# Mutating a minibinder against a lipocalin-like protein

The target was a lipocalin-like domain-containing protein from Flavobacteriaceae.

Target sequence: MKKQKYILIAVLAMLGSLVQSCSSDDDSGAPASDTYIRFTIDGTDYDFGNIITAESLSITFNGNNGETIQDVGDTRISIYLPLDIVVGNHNIEGGAFGGDYKVSFTSEPMGFDFDFAHDGSINVTSVTEDYVEGTFTATIMSESEETITLVDGEFKAMPIE

Starting binder: SKRELINILMNIMNNLEPLKYGFREIRKETKSKKIKELAELGIEIASIMYDIAQEALIEVLSQ

Co-folded model of the target and the binder:
Amino acid sequence: MKKQKYILIAVLAMLGSLVQSCSSDDDSGAPASDTYIRFTIDGTDYDFGNIITAESLSITFNGNNGETIQDVGDTRISIYLPLDIVVGNHNIEGGAFGGDYKVSFTSEPMGFDFDFAHDGSINVTSVTEDYVEGTFTATIMSESEETITLVDGEFKAMPIE
Amino acid sequence: SKRELINILMNIMNNLEPLKYGFREIRKETKSKKIKELAELGIEIASIMYDIAQEALIEVLSQ
């Protein structure tokens, strides 16, 4: 039992059509709506917005292809970084358990279900008070041994305070 | 608070991803029918727990 949750101030993710979340008054700083995870698979472009940042044993950036808050879609991605974010290029190794830099991917249409990349890289290009930006590539094998490569990956997400 | 709930729920979901991945690796590596059956159950339970956390997250985000 080595999982622990630390006290963390979560960054609120807001959907434009659900403006009632602005009644919280917590989000007076950087706009959450300017966040994304983008990538290309076999010539098809994906552009996920409204990225949710979380922190526990790692920092994660989480996106999906849903169009509303009630419809999270059928495709999602999570980018895992260590708590101390370091600018630079970092290898993805060994799936879920091989290293601190990870990409997980789920897509019902493509047959991927909580699959972790076994190869690729995450390049953190900028860390500011308002955002973390970077690029990535990820090669992921499904349980049926189908392989995809996420190319031209880009992300911009809010940091944890 | 709302921010704390979002963080907790997203972390639950993120922790279930490698857990489900691990049970699939066990299923792949073992020759034991018994262990395969236990791994299948672990995969199913992790999926249910993920869906529960996600439904709760959607509710929190809708407030």

All structures and binding changes were computed predictions, not laboratory measurements.

## Arginine 3 to histidine and asparagine 14 to tyrosine

This variant was predicted to bind far worse than the starting binder, which remained the reference. In the binder's first helix, Arg3 had no steady contact, whereas Asn14 hydrogen-bonded to the target's Thr60, Asn62 and Tyr80. Tyrosine may have been too bulky there, but the variant could not be placed reliably and neither mutation was tested alone.

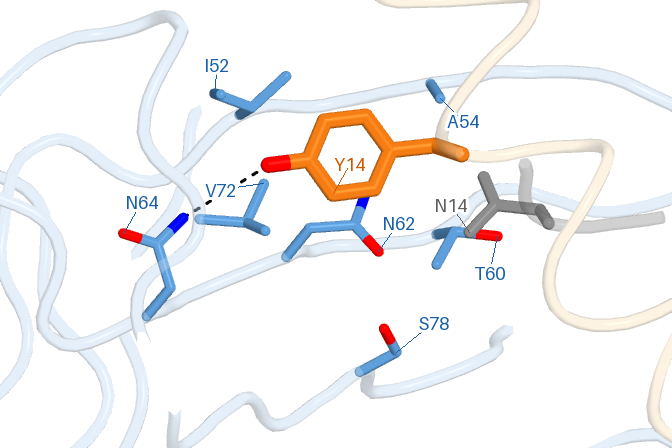
Asparagine 14 to tyrosine near target Thr60 and Asn62, with the old side chain gray, the new one orange and target residues blue. Dashes in these pictures mark polar contacts in a single prediction; a bond that most other predictions lack is treated as absent in the text.

## Leucine 61 to lysine

Lysine 61 was a probable wash for predicted binding and was not kept. In the second helix, Leu61 had rested against the target's Ile69. The binder shifted and lysine met the target's Ile52 instead, perhaps trading one greasy contact for another.

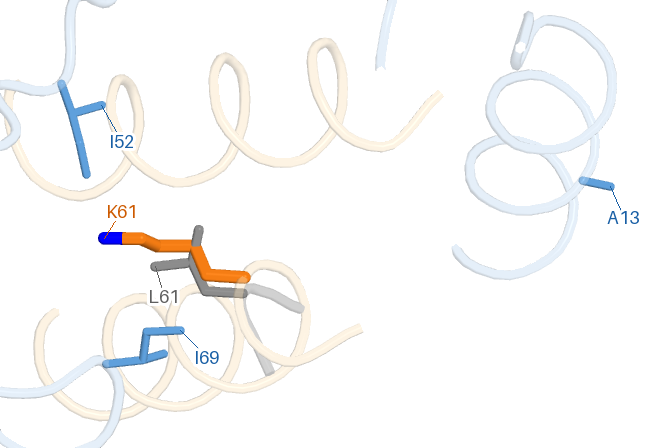
Leucine 61 to lysine, with target Ile52 and Ile69.

## Arginine 24 to lysine

Carrying lysine 24, the modelled complex appeared more stable, and this variant became the reference. Lysine kept arginine's salt bridge to the target's Asp115 and hydrogen bond to the Asp113 backbone, but gave up contacts with the Phe114 backbone and Glu143. The binder also shifted. A smaller charged tip may have suited this acidic loop, though the contacts did not clearly explain the gain.

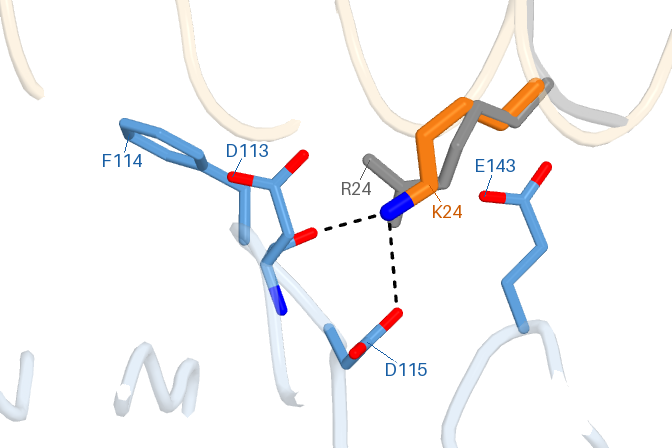
Arginine 24 to lysine beside target Asp113, Phe114, Asp115 and Glu143, with the old binder overlaid on the new pose.

## Isoleucine 8 to threonine and asparagine 14 to tyrosine

Relative to the reference, these mutations made the predicted interaction far weaker and were discarded. Ile8 had touched the target's Val19, and Asn14 had supplied its hydrogen bonds. Again no reliable placement emerged, casting suspicion on the tyrosine common to both such variants.

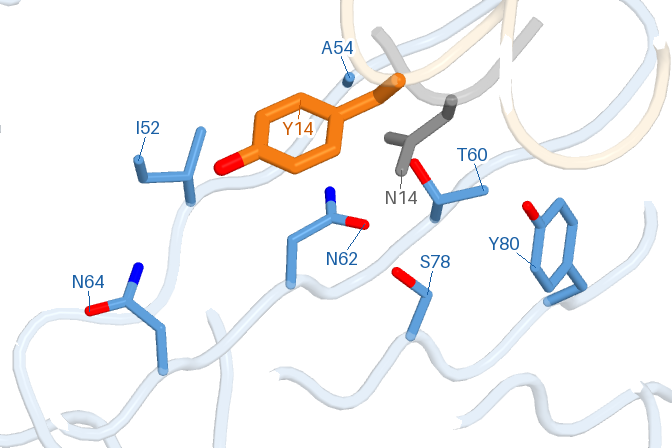
Asparagine 14 to tyrosine, with target Thr60, Asn62 and Tyr80.

## Isoleucine 12 to valine and tyrosine 50 to isoleucine

This variant was predicted to bind far worse and was dropped. Position 12 hardly engaged the target with either side chain. Tyr50 had lain against the target's Arg76 and Phe114, hydrogen-bonding to the arginine, while isoleucine reached only Phe114. Losing the ring and hydroxyl was the likelier cause, even though the binder's Gln54 gained a hydrogen bond to Arg76.

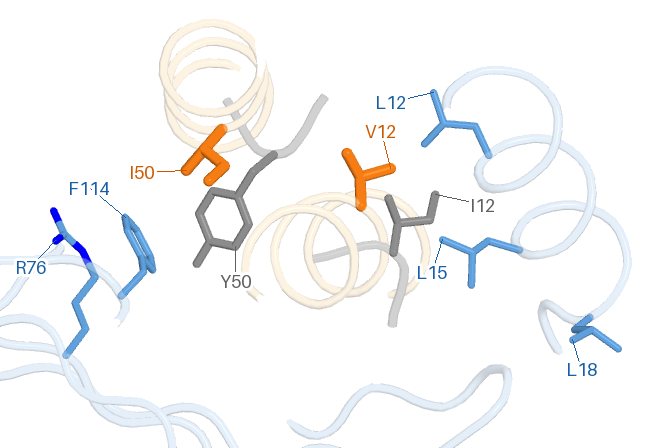
Tyrosine 50 to isoleucine and isoleucine 12 to valine, with target Arg76, Phe114 and Leu12.

## Glycine 22 to arginine and isoleucine 58 to phenylalanine

This pair was a probable large impairment of predicted binding and was set aside. Arg22 pressed against the target's Phe97, which the binder's Tyr21 no longer contacted. Ile58 had covered the target's Ile69, Gln70 and Val72, but phenylalanine met only Gln70. Either larger side chain might have disturbed the fit.

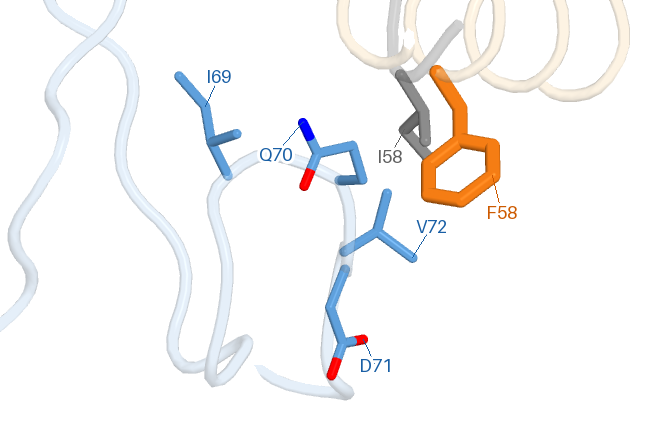
Isoleucine 58 to phenylalanine, with target Ile69, Gln70 and Val72.

## Isoleucine 48 to valine and leucine 61 to histidine

Carrying these mutations, the modelled complex appeared less stable, so the reference stood. Position 48 made no steady target contact before or after, and histidine, like leucine, sat against the target's Ile69. The contacts left the loss unexplained, and polarity alone was a poor explanation because lysine had been tolerated at position 61.

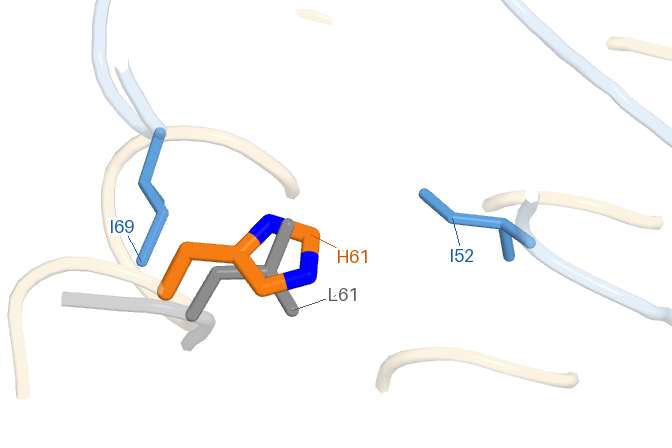
Leucine 61 to histidine, with target Ile52 and Ile69.

## Asparagine 11 to alanine and asparagine 15 to histidine

Together these mutations made the predicted interaction stronger, and the variant, still carrying Lys24, became the reference. Asn11 had hydrogen-bonded to the target's Ser56 and Glu55 backbone, while alanine only grazed Ala54 and Ser56. One helical turn along, where Asn15 had lacked steady contact, histidine hydrogen-bonded to Ser56 and leaned on the target's Leu57. The binder shifted too. Histidine's ring plausibly suited this partly polar, partly greasy loop, but neither mutation could be credited separately.

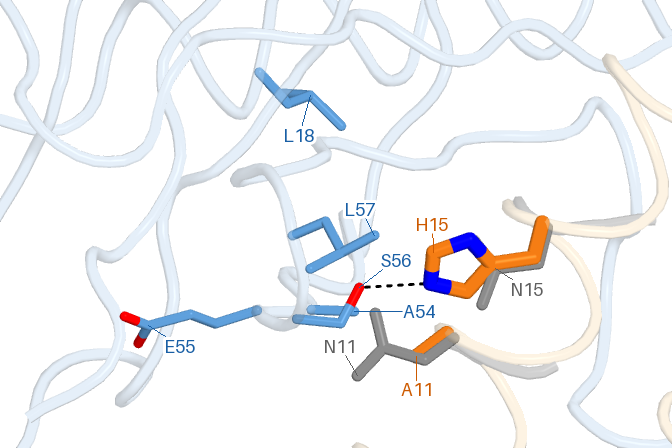
Asparagine 11 to alanine and asparagine 15 to histidine, with target Ala54, Glu55, Ser56 and Leu57.

## Glutamate 25 to lysine

The lysine 25 variant was predicted to bind about as well as the reference and was not adopted. Neither side chain steadily contacted the target, which probably explained why reversing the charge mattered so little.

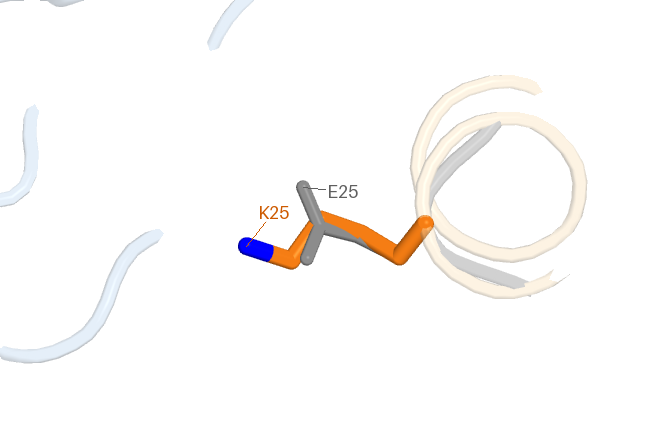
Glutamate 25 to lysine, with the old binder overlaid on the new pose and no target residue close enough to draw.

## Tyrosine 21 to glutamate and leucine 57 to arginine

These mutations were a probable large setback for predicted binding and were rejected. Tyr21 had nestled against the target's Ala96, Phe97 and Phe116. Glutamate lost Phe97 and brought negative charge close to the target's Asp115, a likely poor match for this aromatic, acidic patch. The binder's position 57 only brushed the target either way, though its arginine could have contributed.

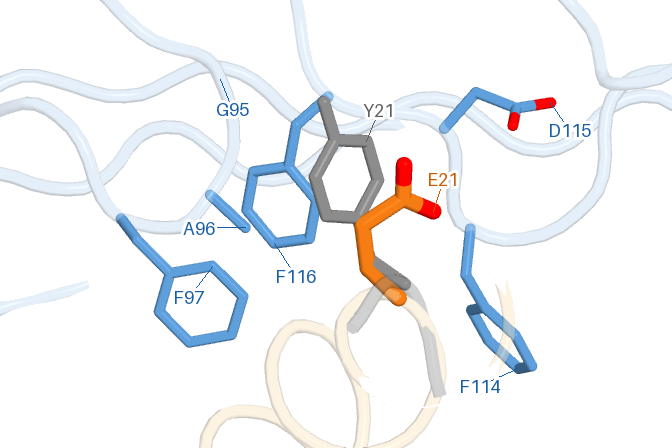
Tyrosine 21 to glutamate, with target Ala96, Phe97, Asp115 and Phe116.

## Asparagine 14 to alanine

Carrying alanine 14, the modelled complex appeared far less stable, and the reference was retained. The backbone hydrogen bond to the target's Tyr80 survived, but the side-chain bonds to Thr60 and Asn62 vanished, along with the packing against Thr60 and Tyr80. This single mutation showed how much the prediction depended on the asparagine side chain.

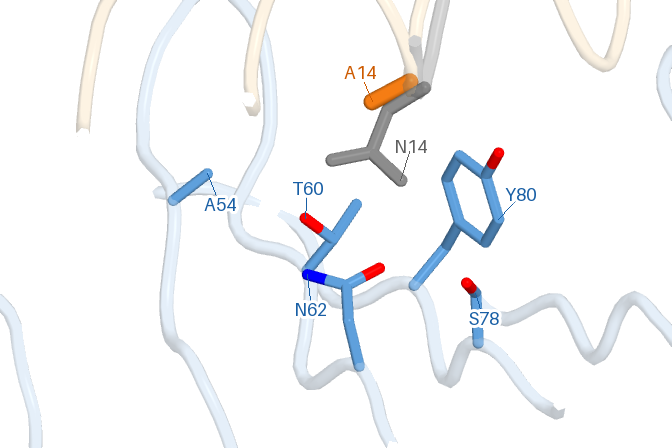
Asparagine 14 to alanine, with target Thr60, Asn62 and Tyr80.

## Serine 62 to tryptophan

Relative to the reference, tryptophan 62 left predicted binding about the same and was not kept. Serine's hydrogen bond to the target's Gln70 gave way to packing against Ile69 and Gln70. The end of the second helix evidently had room for a large ring but gained little from it.

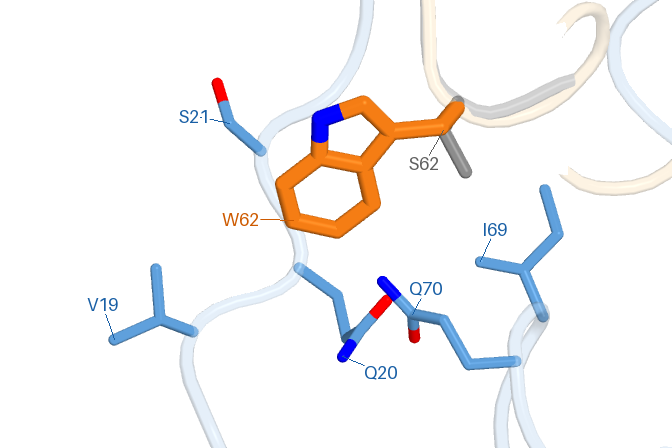
Serine 62 to tryptophan beside target Ile69 and Gln70, with the old binder overlaid on the new pose.

## Asparagine 14 to isoleucine

The isoleucine 14 variant was predicted to bind far worse and was discarded. It preserved the packing on the target's Thr60 and Tyr80 and the backbone bond to Tyr80, but could not hydrogen-bond to Thr60 or Asn62. Filling the space was apparently insufficient without the polar amide.

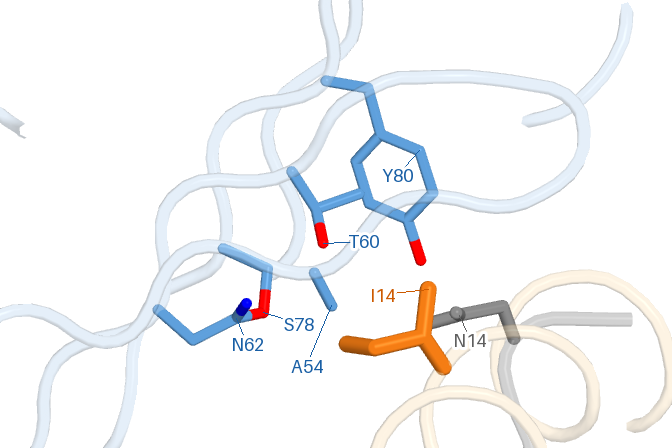
Asparagine 14 to isoleucine, with target Thr60, Asn62 and Tyr80.

## Asparagine 14 to glutamine

Glutamine 14 was a probable large impairment of predicted binding, so asparagine stayed. The longer side chain still hydrogen-bonded to the target's Thr60, but exchanged Asn62 for Ser58 as the binder shifted. The site seemed to need an amide at just asparagine's reach, since alanine, isoleucine and glutamine all missed Asn62.

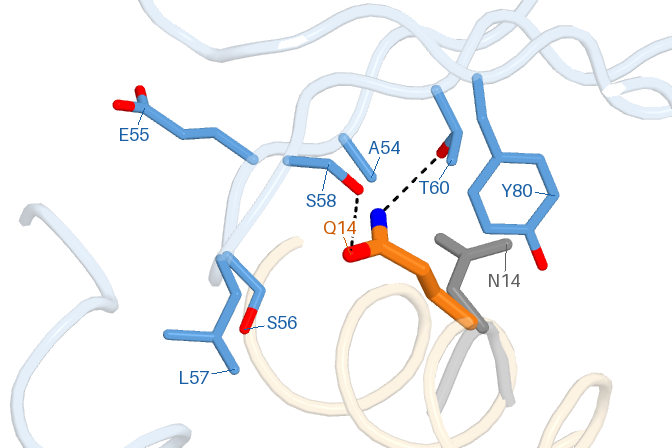
Asparagine 14 to glutamine beside target Ser58, Thr60 and Tyr80, with the old binder overlaid on the new pose.

## Lysine 28 to isoleucine and isoleucine 58 to leucine

Carrying this pair, the modelled complex appeared about as stable as the reference, which stayed in place. Position 28 went from skimming the target's Glu145 to skimming Glu143. Leucine matched isoleucine's contacts with the target's Gln70 and Val72, suggesting that a similarly sized aliphatic side chain sufficed.

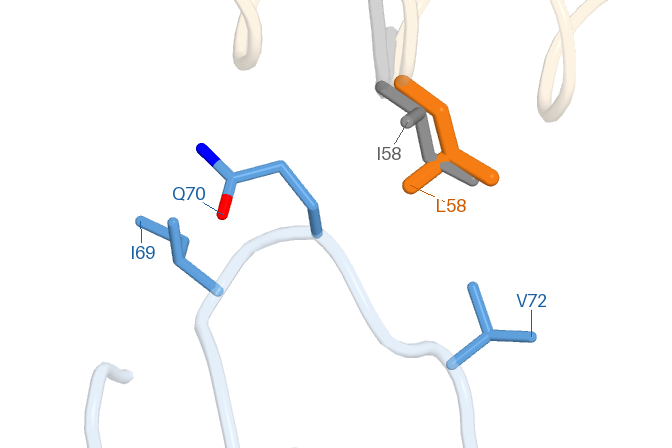
Isoleucine 58 to leucine, with target Ile69, Gln70 and Val72.

## Serine 62 to alanine

Alanine 62 made the predicted interaction neither clearly stronger nor weaker and was not carried forward. It touched the target's Gln70 without serine's hydrogen bond. As with tryptophan, that bond seemed dispensable.

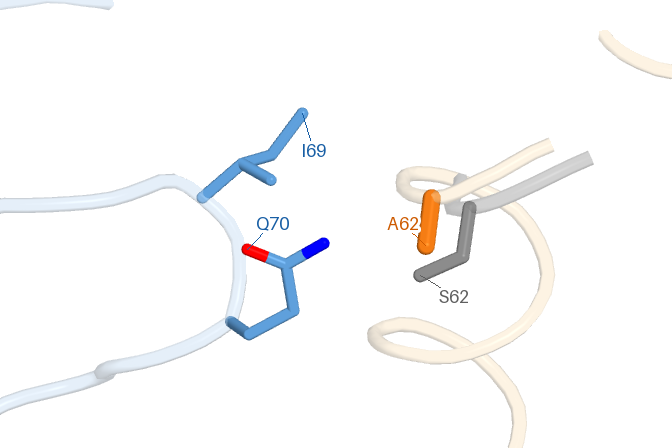
Serine 62 to alanine, with target Ile69 and Gln70.

## Alanine 11 to arginine

The arginine 11 variant was predicted to bind worse, so alanine stayed. Arginine regained the hydrogen bond to the target's Glu55 backbone and lay against Ser56. These added contacts did not explain the loss, though confining a long, flexible side chain may have cost more than they returned.

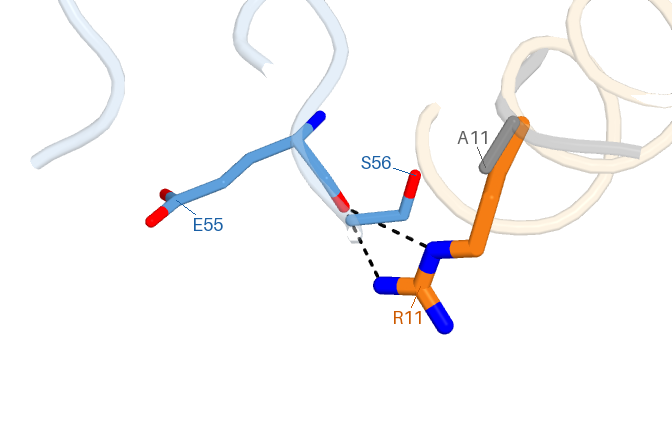
Alanine 11 to arginine, with target Glu55 and Ser56.

## The resulting binder and the target's preferences

The best design combined arginine 24 to lysine, asparagine 11 to alanine and asparagine 15 to histidine. It was predicted to bind far better than the starting binder, with a confidently modelled interface.

Final binder: SKRELINILMAIMNHLEPLKYGFKEIRKETKSKKIKELAELGIEIASIMYDIAQEALIEVLSQ

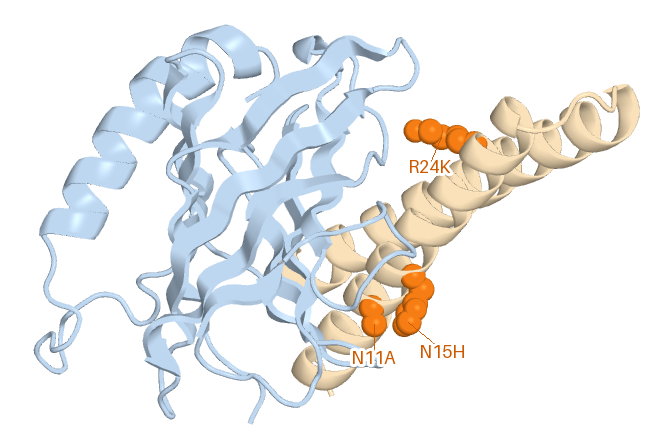
The final complex, with the target pale blue, the binder pale orange and the mutated side chains as orange spheres.

Above all, the predictions favored asparagine at binder position 14, bridging the target's Thr60 and Asn62. Smaller, greasier and longer replacements all fared far worse. Nearby, they favored small Ala11 paired with His15 against the target's Ser56 and Leu57, and disfavored arginine at 11.

Further along the first helix, they favored lysine over arginine at 24, facing the target's Asp113 and Asp115. Evidence from paired mutations supported an aromatic rather than acidic residue at 21 against the target's Phe97 and Phe116, tyrosine at 50 against its Arg76, and a medium aliphatic residue at 58 against its Gln70 and Val72. The binder's Asn7, Met10, Glu17, Pro18, Lys20 and Arg27 also lined the interface but were untested.

Binder positions 25, 28 and 62 tolerated change without predicted benefit. The predictions favored side chains whose length and polarity matched their target partners, and did not reward added bulk or hydrogen bonds for their own sake.